The starting design is a nanobody that sits against a DUF1934 domain-containing protein from Holdemania, using its CDR3, its CDR2 and part of its framework.

Target sequence: MISKPKQVRVVRTDLNTGQTECLCECACEVAGGNQLFYTETGPDRCPVRVEIQSQSITIQRQGEAVTTMFLVLHQRSVSRIQTEFGVFEIGNLTTLLEQTEDCWRVAYEIGEPGQPSDRFQIEWFFKEAEA

Starting nanobody: EVQLVESGGGLVQPGGSLRLSCAASGFDFDDSLMSWVRQAPGKGLEWVATILPPSGSKYYVDSVKGRFTISRDNAKKSLYLQMNSLRAEDTAVYYCARIPSDILGFTSSVAADHRGQGTLVTVSS

Co-folded model of the target and the binder:
Amino acid sequence: MISKPKQVRVVRTDLNTGQTECLCECACEVAGGNQLFYTETGPDRCPVRVEIQSQSITIQRQGEAVTTMFLVLHQRSVSRIQTEFGVFEIGNLTTLLEQTEDCWRVAYEIGEPGQPSDRFQIEWFFKEAEA
Amino acid sequence: EVQLVESGGGLVQPGGSLRLSCAASGFDFDDSLMSWVRQAPGKGLEWVATILPPSGSKYYVDSVKGRFTISRDNAKKSLYLQMNSLRAEDTAVYYCARIPSDILGFTSSVAADHRGQGTLVTVSS
């Protein structure tokens, strides 16, 4: 089955400051209703893979370092960063996860318990690609 | 052009302290994820610590927690590692590194040398 071409607009919000940034707006593929594939349009042109489930989302970004975020709603988990200097994990806590046909949304905190937290939201807004 | 220059290494007795410095230039240091990595003699690279740019959140490998403190001075474009209660197993060449991952949505666009020349720390009685 060949699905219709799709476009995704990827928006990140820094939840501590309210600053919002569009990370890319590009062609994408959604498979099985829950797997998203796209290549970011910036100078690095990083492939991104996203798998969303009812209570979790996994995001893999393949830049110079490979980052895999395991985000589980209301639970602490890890983000794994694989670099030429080794592999390490940074803790996360997922505070929101939502999925509709038009938007996937996740909010999370990064860091160790008891430390000031960086907090972010990523949103994927979907539409059919223009002809 | 990206440059990372480490300094502050030396010979120290077990239980002693050292402060490492890294001078950075040629990239947006203030918005970069910065790390210390080390290489013990005959061993591979080991990640030691990372500091994130917006809040200065700090992360450490378990073997150094409570003993090492990473910090940064954005005005001076400098990264630091305060090493206390040093042990023989801390003996290594220490490198300052820019991690190219953008897991927090900070810049990852710097195409450059991801580490400096290193500074040697030797912990021996």

Residues are numbered sequentially along each chain, not by an antibody scheme. The binder's V37, L45, A97 and R115 gather around target F85, while its W47 and I99 meet target F88. In CDR2, Y59 rests on target I90 and G111. In CDR3, I103 lies against target T67 and I81, and L104 against target I110 and F120.

All structures, and all verdicts on whether a mutation helps binding, are computed rather than measured. Each candidate modifies the current lead, initially the starting design.

## Candidate 1

The mutations are L to K at position 52, F to W at 106 and S to R at 109. The old residues only graze the target: L52 at I110 and D118, F106 at R12, and S109 at P43 and D44. This variant is predicted to bind worse. K52 forms a salt bridge with target D118 and W106 meets target L23, but the pose shifts. No single mutation can be blamed.

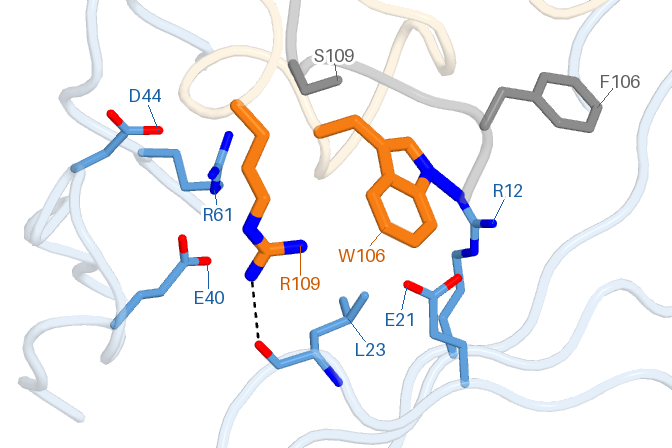
F to W at 106 and S to R at 109 near target R12, L23 and D44, with old side chains gray, new ones orange and target residues blue. In every panel, a dashed line is a polar contact in that particular model; some don't hold up in repeat predictions, and the text doesn't count them.

## Candidate 2

L to T at position 52 shrinks the CDR2 residue skimming target I110 and D118. In the model, it performs on par with the current lead. Threonine also touches only lightly, suggesting that leucine's bulk adds little here.

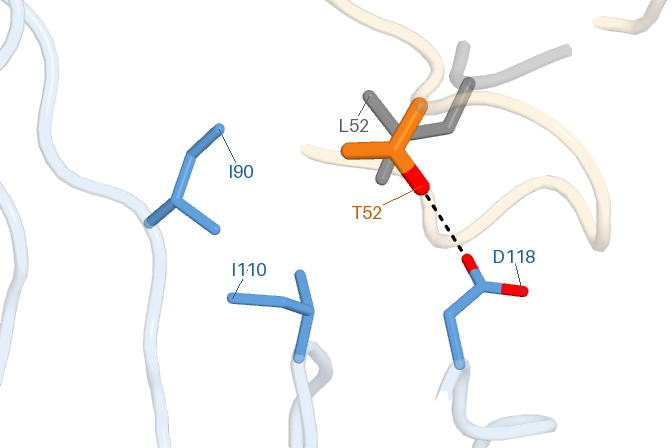
L to T at 52, beside target I90, I110 and D118.

## Candidate 3

P to A at position 54 replaces a CDR2 proline brushing target D118. Predicted binding is neither stronger nor weaker. Alanine keeps that faint contact, so the ring seems dispensable.

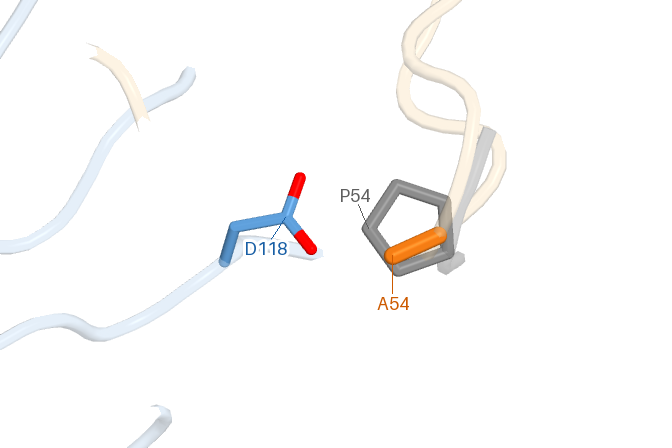
P to A at 54, beside target D118.

## Candidate 4

I to F at position 103 enlarges the residue lying on target T67 and I81. Per the model, this probably leaves affinity unchanged. Phenylalanine trades target I81 for M69, plausibly an even exchange of hydrophobic contacts.

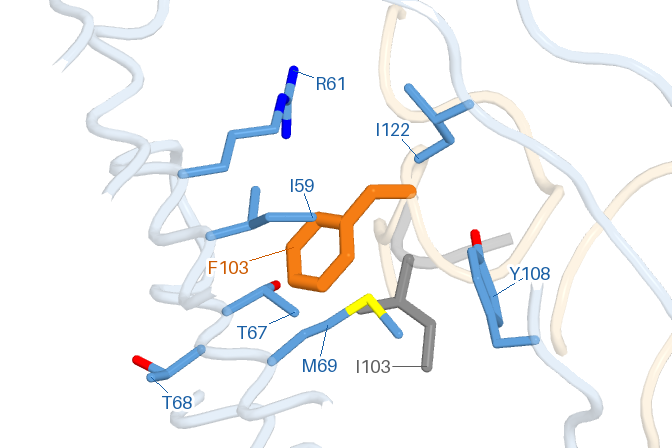
I to F at 103, near target T67, M69 and Y108.

## Candidate 5

L to K at position 52, at the edge of target I110 and D118, now comes alone. The variant is predicted to bind worse. Lysine pairs with target D118, but the pose shifts and binder A97 leaves target F85. The salt bridge apparently cannot repay the disturbance.

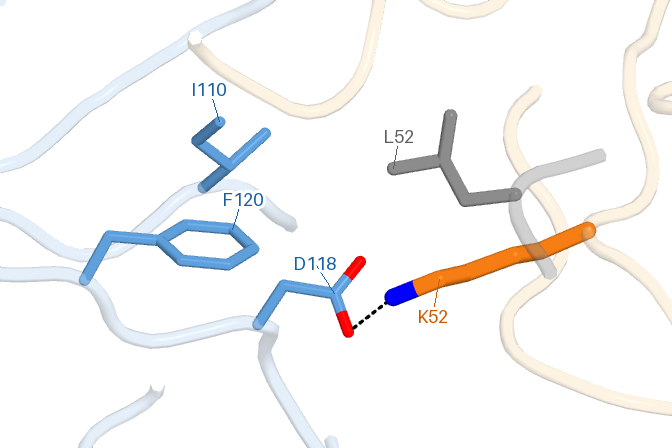
L to K at 52, near target I110, D118 and F120.

## Candidate 6

V to D at position 110 charges a CDR3 residue with no persistent target contact. It is predicted to outperform the current lead and takes its place. Aspartate finds no partner either, although binder S57 gains target E112 and binder I103 gains target M69. Direct contacts do not explain the benefit.

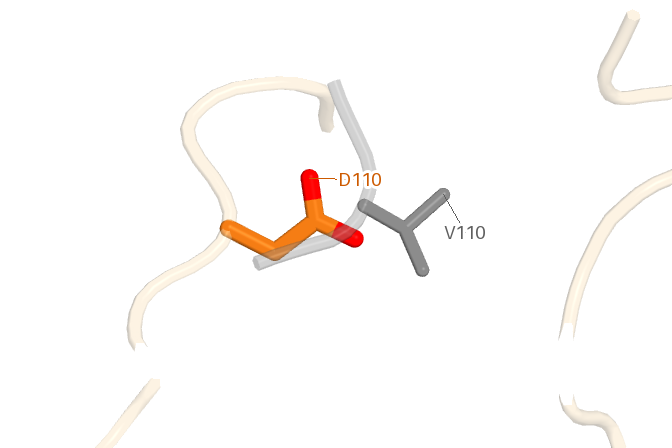
V to D at 110, with no target residue close enough to draw.

## Candidate 7

This combines L to Y at position 33, L to F at 52 and T to D at 107. In the current lead, L33 rests on target F88, L52 on target I90, and T107 grazes target R12. Predicted binding becomes far weaker. F52 adds target I110, but Y33 leaves target F88 and the pose shifts. D107 pairs with target R12 while approaching the target's negative E21. Lost packing and repulsion may both contribute.

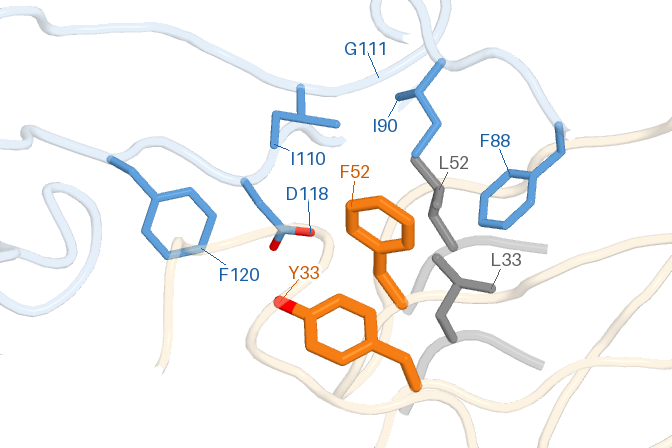
L to F at 52 and L to Y at 33, near target F88, I90 and I110.

## Candidate 8

CDR3 receives D to K at position 102, A to K at 112 and D to N at 113. D102 skims target R12 and R61, A112 has no stable partner, and D113 sits near the target's acidic E64 and E84. Per the model, affinity probably rises, and this becomes the current lead.

K102 lies against target L23 and R61, despite the latter's like charge, and its backbone hydrogen-bonds to target R12. K112 meets target E64, as does the backbone of N113. Relieved repulsion at 113 and new backbone hydrogen bonds along CDR3 are plausible reasons, though no mutation is isolated.

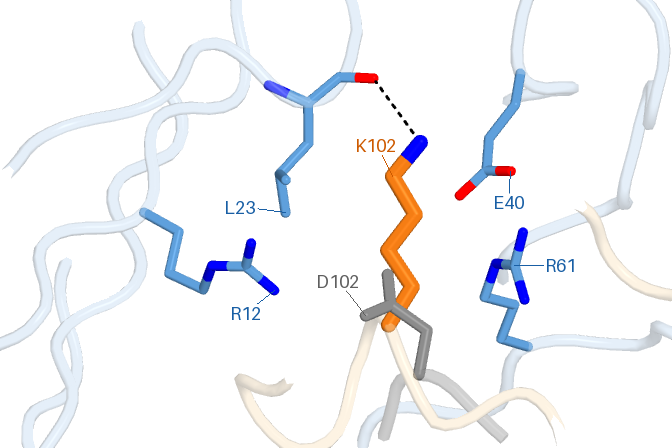
D to K at 102, among target R12, L23, E40 and R61.

## Candidate 9

Next come L to N at position 52, P to A at 100 and F to Y at 106. L52 contacts target I90 and I110, P100 skims target A65 and T67, and F106 covers target I110, D118 and F120. The variant is expected to bind worse. Y106 adds a hydrogen bond to target D118 and A100 stays peripheral, but N52 largely loses the two isoleucines, a possible source of the cost.

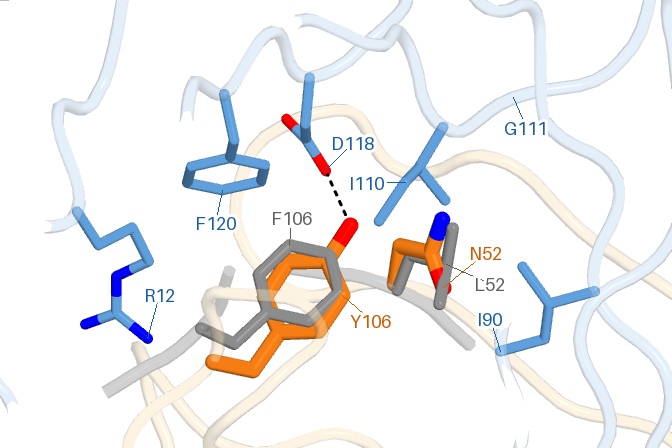
F to Y at 106 and L to N at 52, near target I90, I110 and D118.

## Candidate 10

A to G at position 111 trims a residue that touches target D44 and makes backbone hydrogen bonds to target D44 and E64. Its computed performance falls below the current lead's. Both bonds vanish, along with backbone bonds from binder L104 and F106. Glycine's flexibility probably loosens the loop.

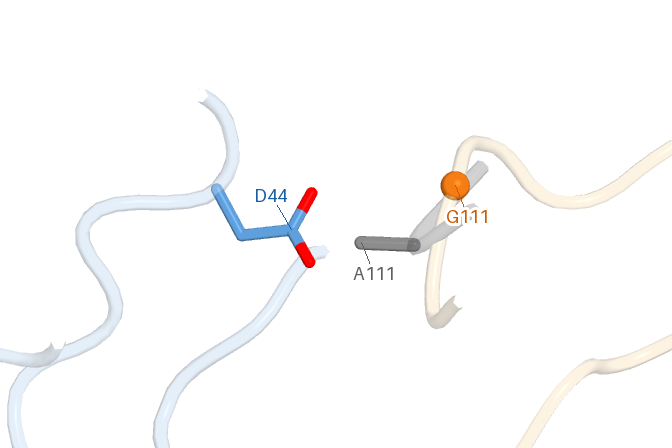
A to G at 111, beside target D44.

## Candidate 11

The mutations are S to F at position 57, I to V at 103 and L to D at 104. S57 hydrogen-bonds to the backbone of target E112, while I103 and L104 together cover target I59, R61, T67, M69 and I81. The expected effect is far weaker binding. F57 loses that bond, V103 hardly reaches the target, and D104 turns to target R12 and F120. Its new salt bridge probably cannot replace the abandoned hydrophobic contacts.

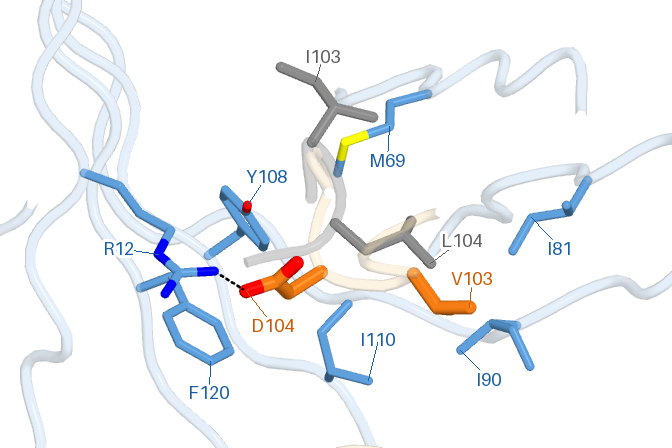
L to D at 104 and I to V at 103, near target R12, M69 and Y108.

## Candidate 12

I to T at position 103 and L to P at 104 alter the same pair, alongside T to Y at 107, which skims target R12 and E21. Per the model, affinity probably drops sharply. The pose shifts, with T103 on target F120, Y107 on target L23 and P104 scarcely engaged. The pair's backbone bonds to target Y108 disappear. Reduced packing and proline's missing amide hydrogen could both matter.

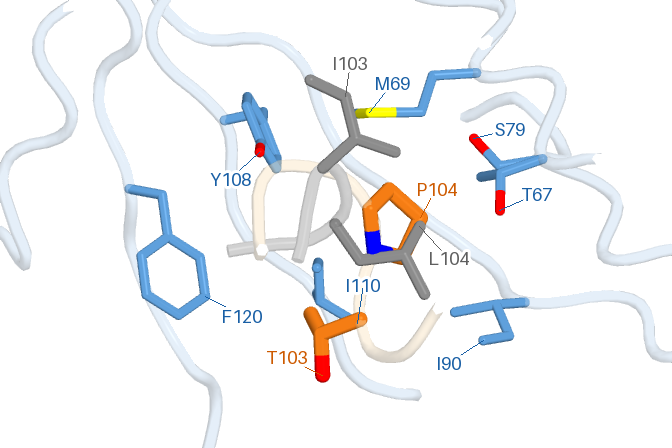
L to P at 104 and I to T at 103, near target M69, Y108 and F120.

## Candidate 13

This joins P to G at position 54, F to Y at 106 and S to D at 108. P54 brushes target D118, F106 covers target I110, D118 and F120, and S108 has no lasting contact. The variant is predicted to bind better and becomes the current lead. Y106 keeps the ring's packing and hydrogen-bonds to target D118, as does the backbone of binder S55. G54 stays marginal and D108 unpartnered. The new bonds may explain the gain, but credit belongs to the set.

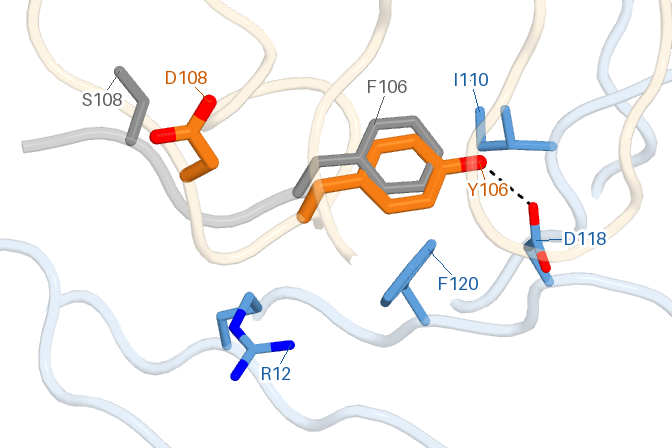
F to Y at 106 and S to D at 108, with target R12, I110, D118 and F120.

## Candidate 14

P to A at position 100 changes a residue lightly touching target R61 and A65. It is modelled as on par with the current lead, which stays. Alanine is similarly peripheral, so the proline seems unnecessary.

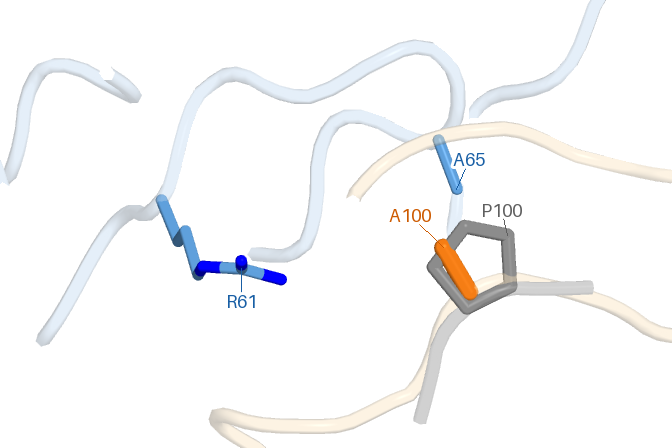
P to A at 100, near target R61 and A65.

## Candidate 15

Here the mutations are Y to F at position 59, G to A at 105 and D to Q at 110. Y59 hydrogen-bonds to target G91 and E112, the G105 backbone bonds to target R12, and D110 grazes target D44. Binding is expected to get far weaker. All three replacements touch the target, but those hydrogen bonds disappear, as does one between binder W47 and target F85. Added contact apparently cannot compensate.

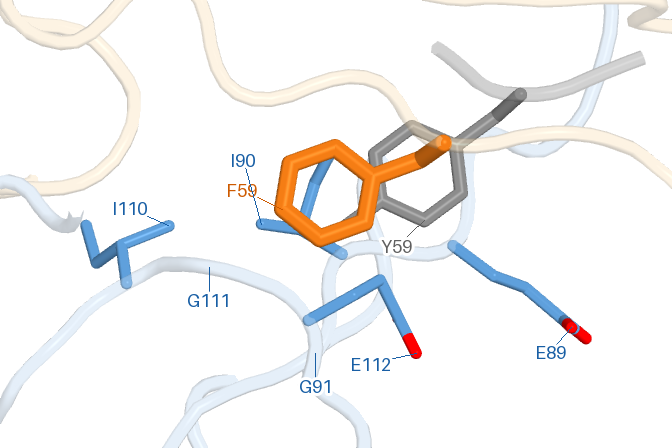
Y to F at 59, near target I90, G91 and E112.

## Candidate 16

I to E at position 99 replaces the residue nestled against target T83, F85 and F88. Per the model, this probably lowers affinity greatly. Glutamate retains only target F88, and placing a charge in this aromatic patch is likely costly.

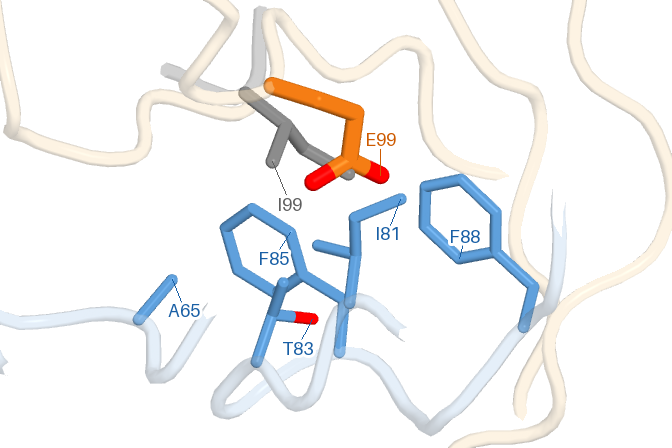
I to E at 99, near target T83, F85 and F88.

## Candidate 17

This combines T to D at position 50, T to V at 107 and N to S at 113. T50 contacts target F88, T107 skims target R12 and E21, and the N113 backbone bonds to target E64. The variant is predicted to bind worse. V107 changes little, D50 puts a charge against target F88, and S113 leaves target E64 for T83 and F85. Either of the latter two could be responsible.

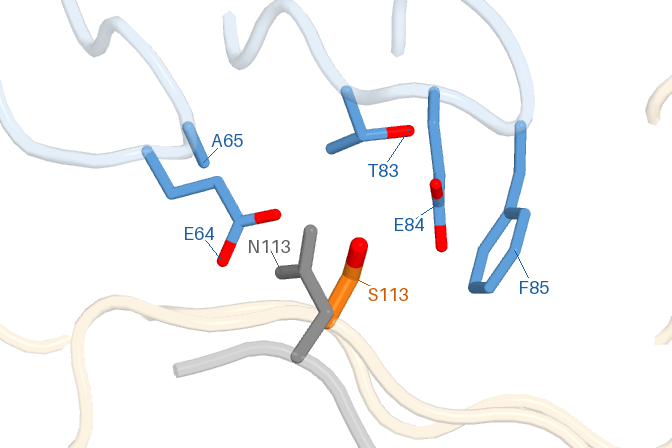
N to S at 113, near target E64, T83 and F85.

## What the predictions favor

Candidate 13 is the best design, with far better predicted binding than the start. It carries the mutations of candidates 6, 8 and 13, giving binder G54, K102, Y106, D108, D110, K112 and N113.

Final nanobody: EVQLVESGGGLVQPGGSLRLSCAASGFDFDDSLMSWVRQAPGKGLEWVATILPGSGSKYYVDSVKGRFTISRDNAKKSLYLQMNSLRAEDTAVYYCARIPSKILGYTDSDAKNHRGQGTLVTVSS

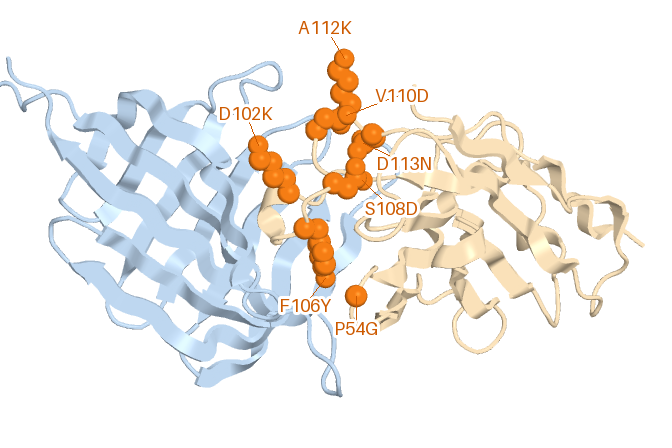
The final complex, with the target pale blue, the binder pale orange and mutated side chains as orange spheres.

The predictions favor an uncharged cradle for target F85 and F88, built from binder V37, L45, W47, T50 and I99. They also favor sizeable hydrophobic residues at binder 103 and 104, over target I59, T67 and M69. Around these patches, the preferred design has tyrosines at 59 and 106 that combine packing with hydrogen bonds, and a neutral N113 beside target E64. Binder G105 and A111 supply backbone bonds to target R12, D44 and E64.

Binder positions 54 and 100 tolerate small replacements. The model disfavors glutamate at 99, lysine at 52 and glycine at 111, as well as combinations that strip hydrophobic contact from 103 and 104. A new salt bridge is not enough to improve predicted binding when existing packing is lost along the way.